Designing an antibody Fv against a DUF721 domain protein

A phenylalanine stands out on one helix of the target, a DUF721 domain-containing protein from Ignavibacteria. Around it lie a tryptophan, an isoleucine, a glutamate, serines and several lysines. All structures and outcomes here are predictions, with no experimental affinity measurements behind them.

Target sequence: MPEDIKSIGDIINNDPVFSNLRNVMQQSDVVIEFIKIFPDLLKIASAVKVEKKTLFLRVENSAWRSEIKFKEKIIIDKVNEYFKDDRIKAVRFVK

Starting Fv: VH: EVQLQQSGAELARPGASVKLSCKASGYTSIDPSMQWVKQRPGQGLEWIGAIDIDDGYARYIQNFKGKATLTADKSSSTAYMQLSSLASEDSAVYYCARLALLEDGVTVDYWGQGTSVTVSS VL: DIVMTQSPASLSMAIGEKVTIRCITSTDIDDDLNWYQQKPGEPPKLLISEASTLQPGVPSRFSSSGYGTDFVFTIENMLSEDVADYYCLQDHEALYTFGGGTKLEIK

Predicted structure:
Amino acid sequence: MPEDIKSIGDIINNDPVFSNLRNVMQQSDVVIEFIKIFPDLLKIASAVKVEKKTLFLRVENSAWRSEIKFKEKIIIDKVNEYFKDDRIKAVRFVK
Amino acid sequence: EVQLQQSGAELARPGASVKLSCKASGYTSIDPSMQWVKQRPGQGLEWIGAIDIDDGYARYIQNFKGKATLTADKSSSTAYMQLSSLASEDSAVYYCARLALLEDGVTVDYWGQGTSVTVSS
Amino acid sequence: DIVMTQSPASLSMAIGEKVTIRCITSTDIDDDLNWYQQKPGEPPKLLISEASTLQPGVPSRFSSSGYGTDFVFTIENMLSEDVADYYCLQDHEALYTFGGGTKLEIK
């Protein structure tokens, strides 16, 4: 265990009563941290939401959308490794 | 800024193999696929395939399956294309190319200088 | 594979004339069509992206329009420096594909 004292976040993360809040926080974390994981995508893609372990990206350029689609496994692996948790299993696109 | 440096010209006999290289320079935390294009003398541009330098996964246009083999070395940011069973129709300039990574260009906008392959009996 | 049918294959024009090149695609590619210029001994140079977006430094006499399957590239007032080969490219889905090209010459 880390040396730091655990916060209210530790209670929320482990108590079944807070399952819905935990899901919302975990989905928001992926969106917020996306560009830290992929800094070179700053002007190419933006994370919009996570639903049912699916990360939705807005990518306006079609060639980059196609490239990101081919790199789906790499993106999934890097996101889940960053959080050390199975946060997403798919990547899809929104308008 | 991304720069693509290709290996030098190749002269080969029919039936031989050659291996071309394309070294990328520039910053990326996620590398776009390296694209490969063929251009015979006086002819148009023809896609060959693409390789993901991150995991080595290659995709080929049907006509080049069995002719071209794409590999990559992530640590040196270098993509390779091996052409096998060379014949006169393989005499061409071969380009590597990549999508623009940042602000400039929204499509294939970075090109190598080209590598000439000449197959002669 | 998306098949790109580019026409004409060659074109001879006098200086000052209007050049028109067409690209027809085998499937709907939205506006995911790009135009390239290639001069001898050089790699292709991107002129227009997303069917109509002129790249920085490209003269305004170049233009293009289209959506779906039918695209048109235009040079108003041809100059001698416009002698080159021109290609359309779809980047709607990988693997990307080129049109057959158009050789543009001075009449």

Binder residues are marked HC (heavy chain) or LC (light chain) and numbered sequentially along each chain; unmarked residues belong to the target. At the outset, HC Arg59 lies against Phe70, HC Leu99 meets Ala63 and Trp64, and HC Asp52 pairs with Lys71. Each step makes one swap in the template, meaning the best design so far.

Q: What does asparagine in place of HC Asp31 do?

A: It ranks higher and enters the template. This CDR-H1 position loses its charge, and its backbone hydrogen bond to Lys71 fades to a glancing contact, though the bond reappears in later models. The contacts do not explain the gain.

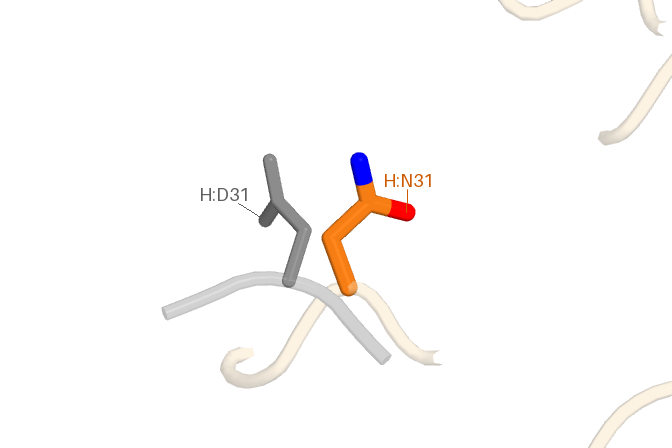
Asparagine (orange) in place of HC Asp31 (gray), with no target residue, blue in other close-ups, near enough to draw. Only one of the repeated predictions is pictured each time, with dashes for its possible hydrogen bonds; the text counts only contacts that most of the models share.

Q: How does lysine in place of LC Tyr96 fare?

A: Predicted affinity increases greatly, and the swap is kept. The tyrosine in CDR-L3 rests against Ser66, which the lysine only grazes, and LC Asp91 loses its backbone bond to that serine. However, HC Ala50 now meets Phe70, HC Tyr57 meets Ile74 and HC Leu99 meets Glu67. The lysine may help indirectly, by letting the heavy chain settle onto the helix.

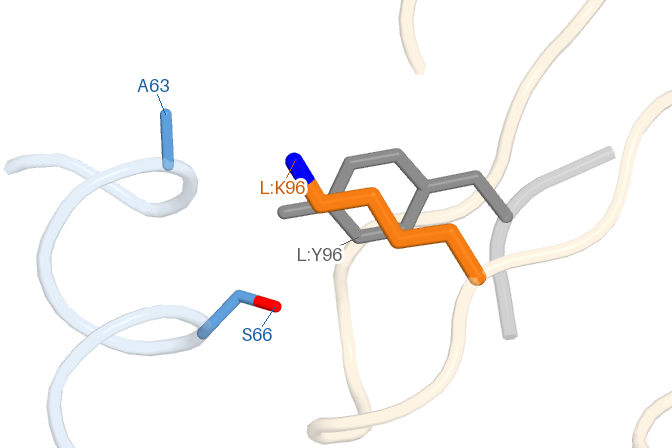
Lysine in place of LC Tyr96, with target Ala63 and Ser66.

Q: What about isoleucine in place of LC Ala94?

A: It underperforms in silico. Alanine in this CDR-L3 position touches both Lys69 and Phe70, whereas isoleucine keeps only Lys69. HC Asp55 and HC Tyr57 also leave Ile74. Despite new CDR-H3 contacts elsewhere, the branched side chain seems too bulky here.

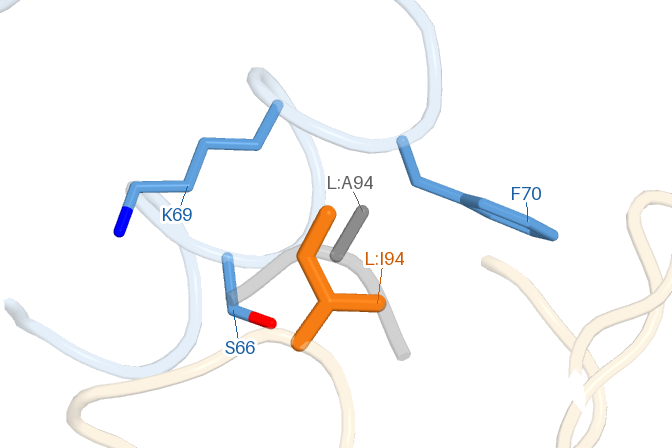
Isoleucine in place of LC Ala94, with target Ser66, Lys69 and Phe70.

Q: What follows from proline in place of HC Ile53?

A: The design ranks lower. Neither residue makes lasting contact with the target, yet HC Leu99 loses Glu67 and HC Leu101 loses Lys43. Proline restricts the backbone, so it may reshape CDR-H2 and disturb the fit indirectly.

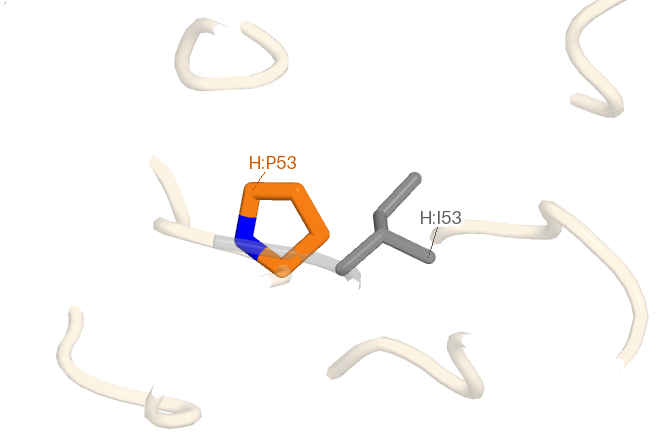
Proline in place of HC Ile53, with no target residue near enough to draw.

Q: How does tyrosine in place of LC His92 compare?

A: It outperforms the template in silico and is carried forward. Both residues hydrogen-bond to Lys69 through their CDR-L3 backbone. The new contact is in the other chain, where HC Arg59 bonds to the backbone of Lys69, so the larger ring may improve how the loops sit together.

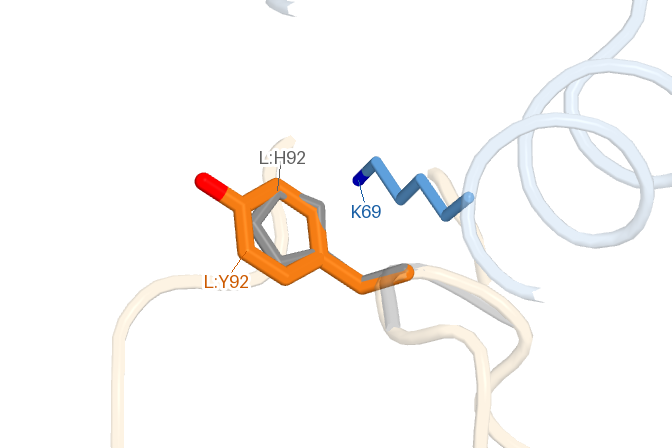
Tyrosine in place of LC His92, with target Lys69.

Q: What happens with tyrosine in place of HC Ala50?

A: The calculation strongly disfavors it. The alanine's methyl group in CDR-H2 sits against Phe70, and with tyrosine the Fv cannot be placed reliably on the target. The ring probably takes space that Phe70 needs, though there are no dependable new contacts to confirm this.

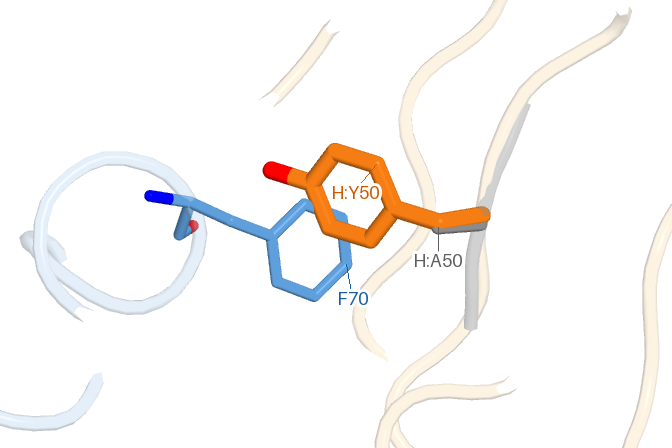
Tyrosine in place of HC Ala50, laid onto the earlier design's pose, with target Phe70.

Q: And proline in place of LC Tyr92?

A: Predicted affinity decreases sharply. The backbone bond to Lys69 disappears, and HC Tyr57 comes away from Lys73 and Ile74. Proline has no amide hydrogen and allows few backbone angles, which likely spoils a loop that engages the target through its main chain.

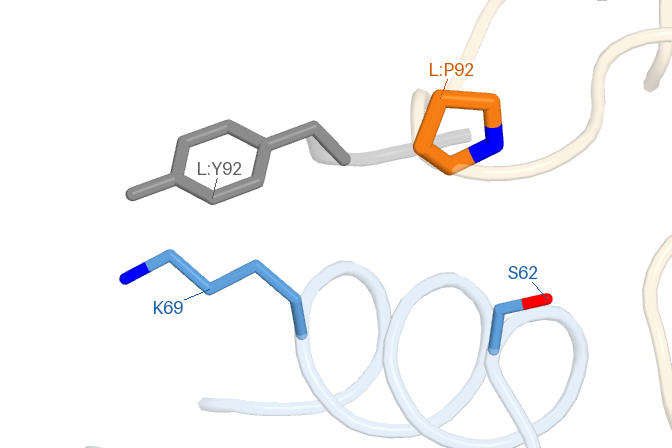
Proline in place of LC Tyr92, with target Ser62 and Lys69.

Q: What does phenylalanine in place of LC Tyr92 do?

A: It ranks about level, so tyrosine stays. The backbone bond to Lys69 survives without the hydroxyl. Taken with histidine and proline, this suggests a preference for a six-membered aromatic ring on an ordinary backbone.

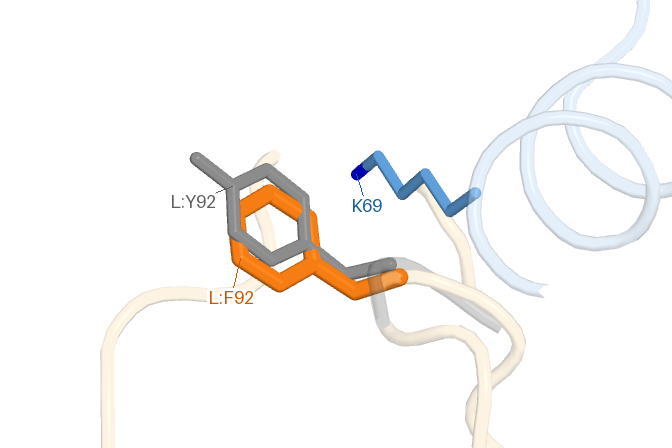
Phenylalanine in place of LC Tyr92, with target Lys69.

Q: How does methionine in place of HC Ala50 fare?

A: It ranks lower. Methionine still touches Phe70, and HC Gln35 gains a hydrogen bond to Glu67, but CDR-H2 loses contacts with Lys73 and Ile74. Size plausibly explains the series: alanine fits, flexible methionine is accommodated at a cost, and rigid tyrosine is too much.

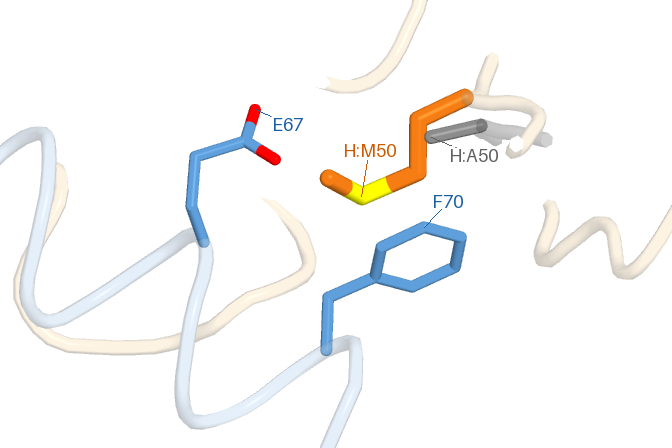
Methionine in place of HC Ala50, with target Glu67 and Phe70.

Q: What comes of glutamine in place of HC Tyr57?

A: It underperforms by a wide margin in silico. The CDR-H2 tyrosine spans Phe70, Lys73 and Ile74, while glutamine merely brushes Phe70. HC Asp52 and HC Asp55 lose Ile74 too. A slim polar side chain apparently cannot cover this largely nonpolar patch as a broad ring does.

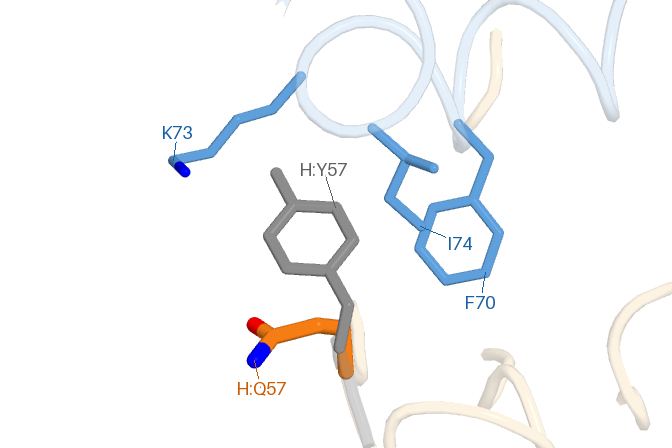
Glutamine in place of HC Tyr57, with target Phe70, Lys73 and Ile74.

Q: What about glycine in place of LC Asp91?

A: This step ranks far lower. The CDR-L3 aspartate nestles against Ser62 and hydrogen-bonds to it and to the backbone of Ala63. Glycine makes a backbone bond to Ser66 instead, and the Fv shifts, with HC Tyr57 leaving Lys73 and Ile74. Carboxylates suit the exposed amides at the start of a helix, so this one likely anchors the pose.

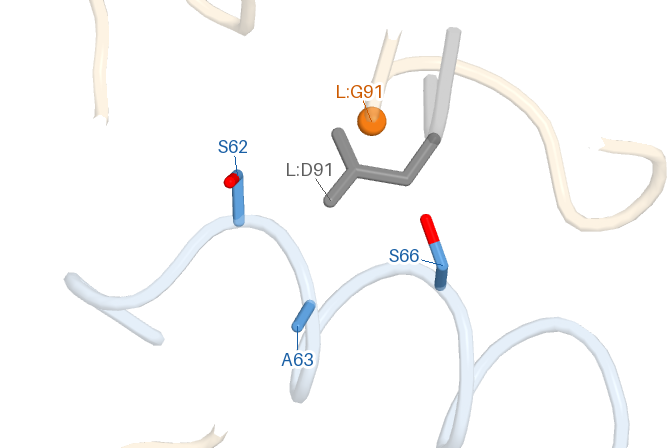
Glycine in place of LC Asp91, with target Ser62, Ala63 and Ser66.

Q: How does tryptophan in place of LC Glu93 compare?

A: It is heavily disfavored by the calculation. The CDR-L3 backbone bond to Ser66 persists, and the light chain gains polar contacts with Lys95 and Ser62. Meanwhile CDR-H2 loses contacts with Phe70, Lys73 and Ile74. Added bulk, or the loss of negative charge near a lysine-rich surface, could be responsible.

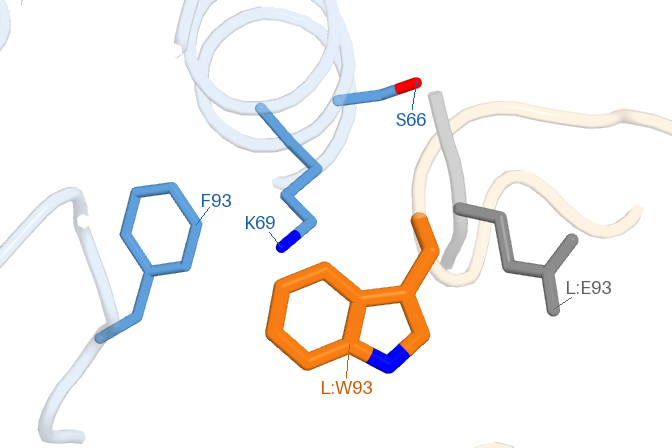
Tryptophan in place of LC Glu93, with target Ser66, Lys69 and Phe93.

Q: What happens with threonine in place of LC Asp30?

A: Predicted affinity is essentially unchanged, and the template keeps aspartate. Its salt bridge from CDR-L1 to Lys95 vanishes, and threonine finds no stable partner. That ion pair probably adds little, as is common when water competes for both charges.

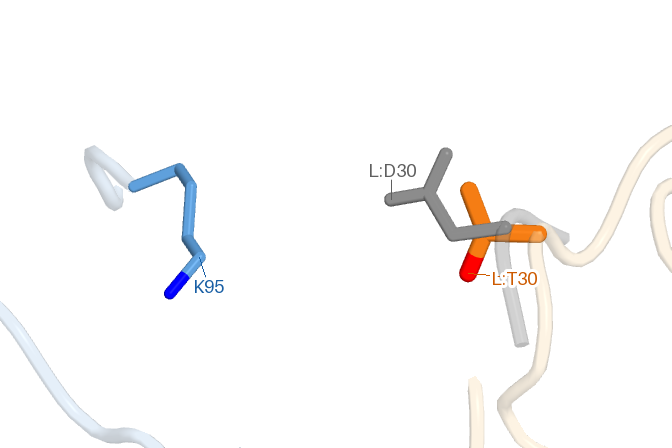
Threonine in place of LC Asp30, with target Lys95.

Q: And glutamate in place of LC Lys96?

A: Predicted affinity decreases steeply. The faint contact with Ser66 goes, HC Asn31 loses its bond to Lys71, and HC Asp52 and HC Asp55 leave Ile74. Removing the original tyrosine ring therefore seems insufficient to explain lysine's advantage. Positive charge may matter, perhaps because Glu67 adjoins Ser66, although no direct salt bridge appears.

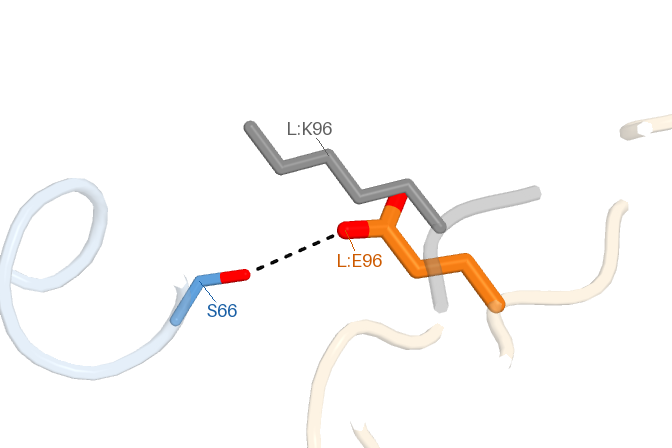
Glutamate in place of LC Lys96, with target Ser66.

Q: What does histidine in place of LC Glu50 do?

A: It ranks much lower. The CDR-L2 glutamate hydrogen-bonds to the backbone of Ser62. Histidine still touches and bonds to that serine, but no longer to its backbone, and heavy-chain contacts with Lys71, Lys73 and Ile74 are lost. This end of the helix again seems to prefer a carboxylate.

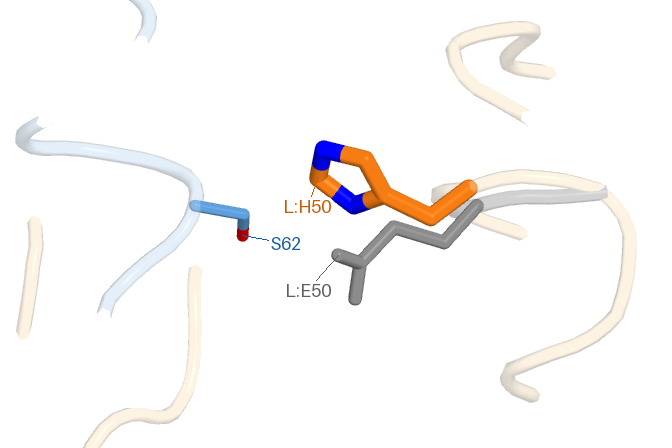
Histidine in place of LC Glu50, with the old binder laid onto the new pose beside target Ser62.

Q: What follows from glutamine in place of HC Leu99?

A: The design greatly underperforms in silico. Leucine in CDR-H3 fits against Ala63, Trp64 and Glu67, whereas glutamine hardly reaches Ala63. HC Pro32 also loses Trp64. New contacts with Asn61 and Lys71 do not compensate, which suggests that the surface beside the tryptophan needs a nonpolar partner.

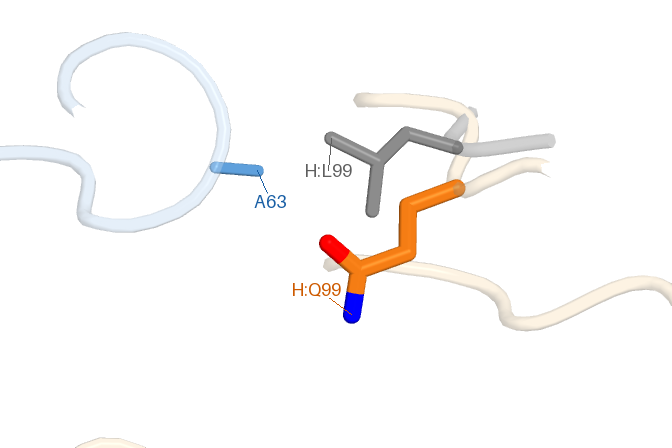
Glutamine in place of HC Leu99, with the old binder laid onto the new pose beside target Ala63.

Q: How does leucine in place of HC Asp52 fare?

A: The calculation has no clear preference, so aspartate remains. This CDR-H2 position trades a salt bridge with Lys71 and contact with Ile74 for contact with Phe70, and a few other heavy-chain contacts lapse. Nonpolar contact with the ring may offset those losses.

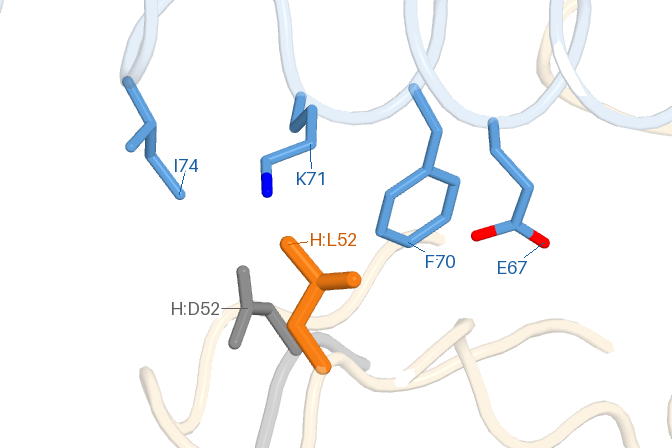
Leucine in place of HC Asp52, with target Glu67, Phe70, Lys71 and Ile74.

The best design overall carries asparagine in place of HC Asp31, lysine in place of LC Tyr96 and tyrosine in place of LC His92. It ranks far higher than the start, and its interface is predicted with confidence.

Final Fv: VH: EVQLQQSGAELARPGASVKLSCKASGYTSINPSMQWVKQRPGQGLEWIGAIDIDDGYARYIQNFKGKATLTADKSSSTAYMQLSSLASEDSAVYYCARLALLEDGVTVDYWGQGTSVTVSS VL: DIVMTQSPASLSMAIGEKVTIRCITSTDIDDDLNWYQQKPGEPPKLLISEASTLQPGVPSRFSSSGYGTDFVFTIENMLSEDVADYYCLQDYEALKTFGGGTKLEIK

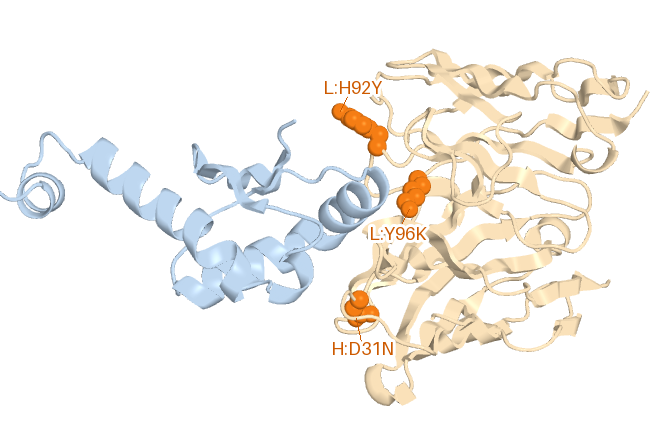
The whole final complex, with the target pale blue, the binder pale orange and the side chains that differ from the start as orange spheres.

The predictions favor a binder that covers Phe70, Lys73 and Ile74 with an aromatic ring at HC 57, while small alanines at HC 50 and LC 94 leave room for Phe70. They favor nonpolar leucine at HC 99 beside Trp64, and carboxylates at LC 50 and LC 91 for Ser62 and Ala63. CDR-L3 does best with its backbone bonds to Ser66 and Lys69 intact, tyrosine or phenylalanine at LC 92, glutamate at LC 93 and lysine at LC 96. Asparagine is preferred to aspartate at HC 31, while the salt bridges from LC 30 and HC 52 each appear replaceable.

The predictions disfavor bulk at HC 50, LC 93 and LC 94, proline at HC 53 or LC 92, glutamine at HC 57 or HC 99, negative charge at LC 96, and removal of either carboxylate at LC 50 or LC 91. Many lower-ranking swaps, even in the light chain, loosen CDR-H2 from Lys73 and Ile74, so that patch is worth checking after any change.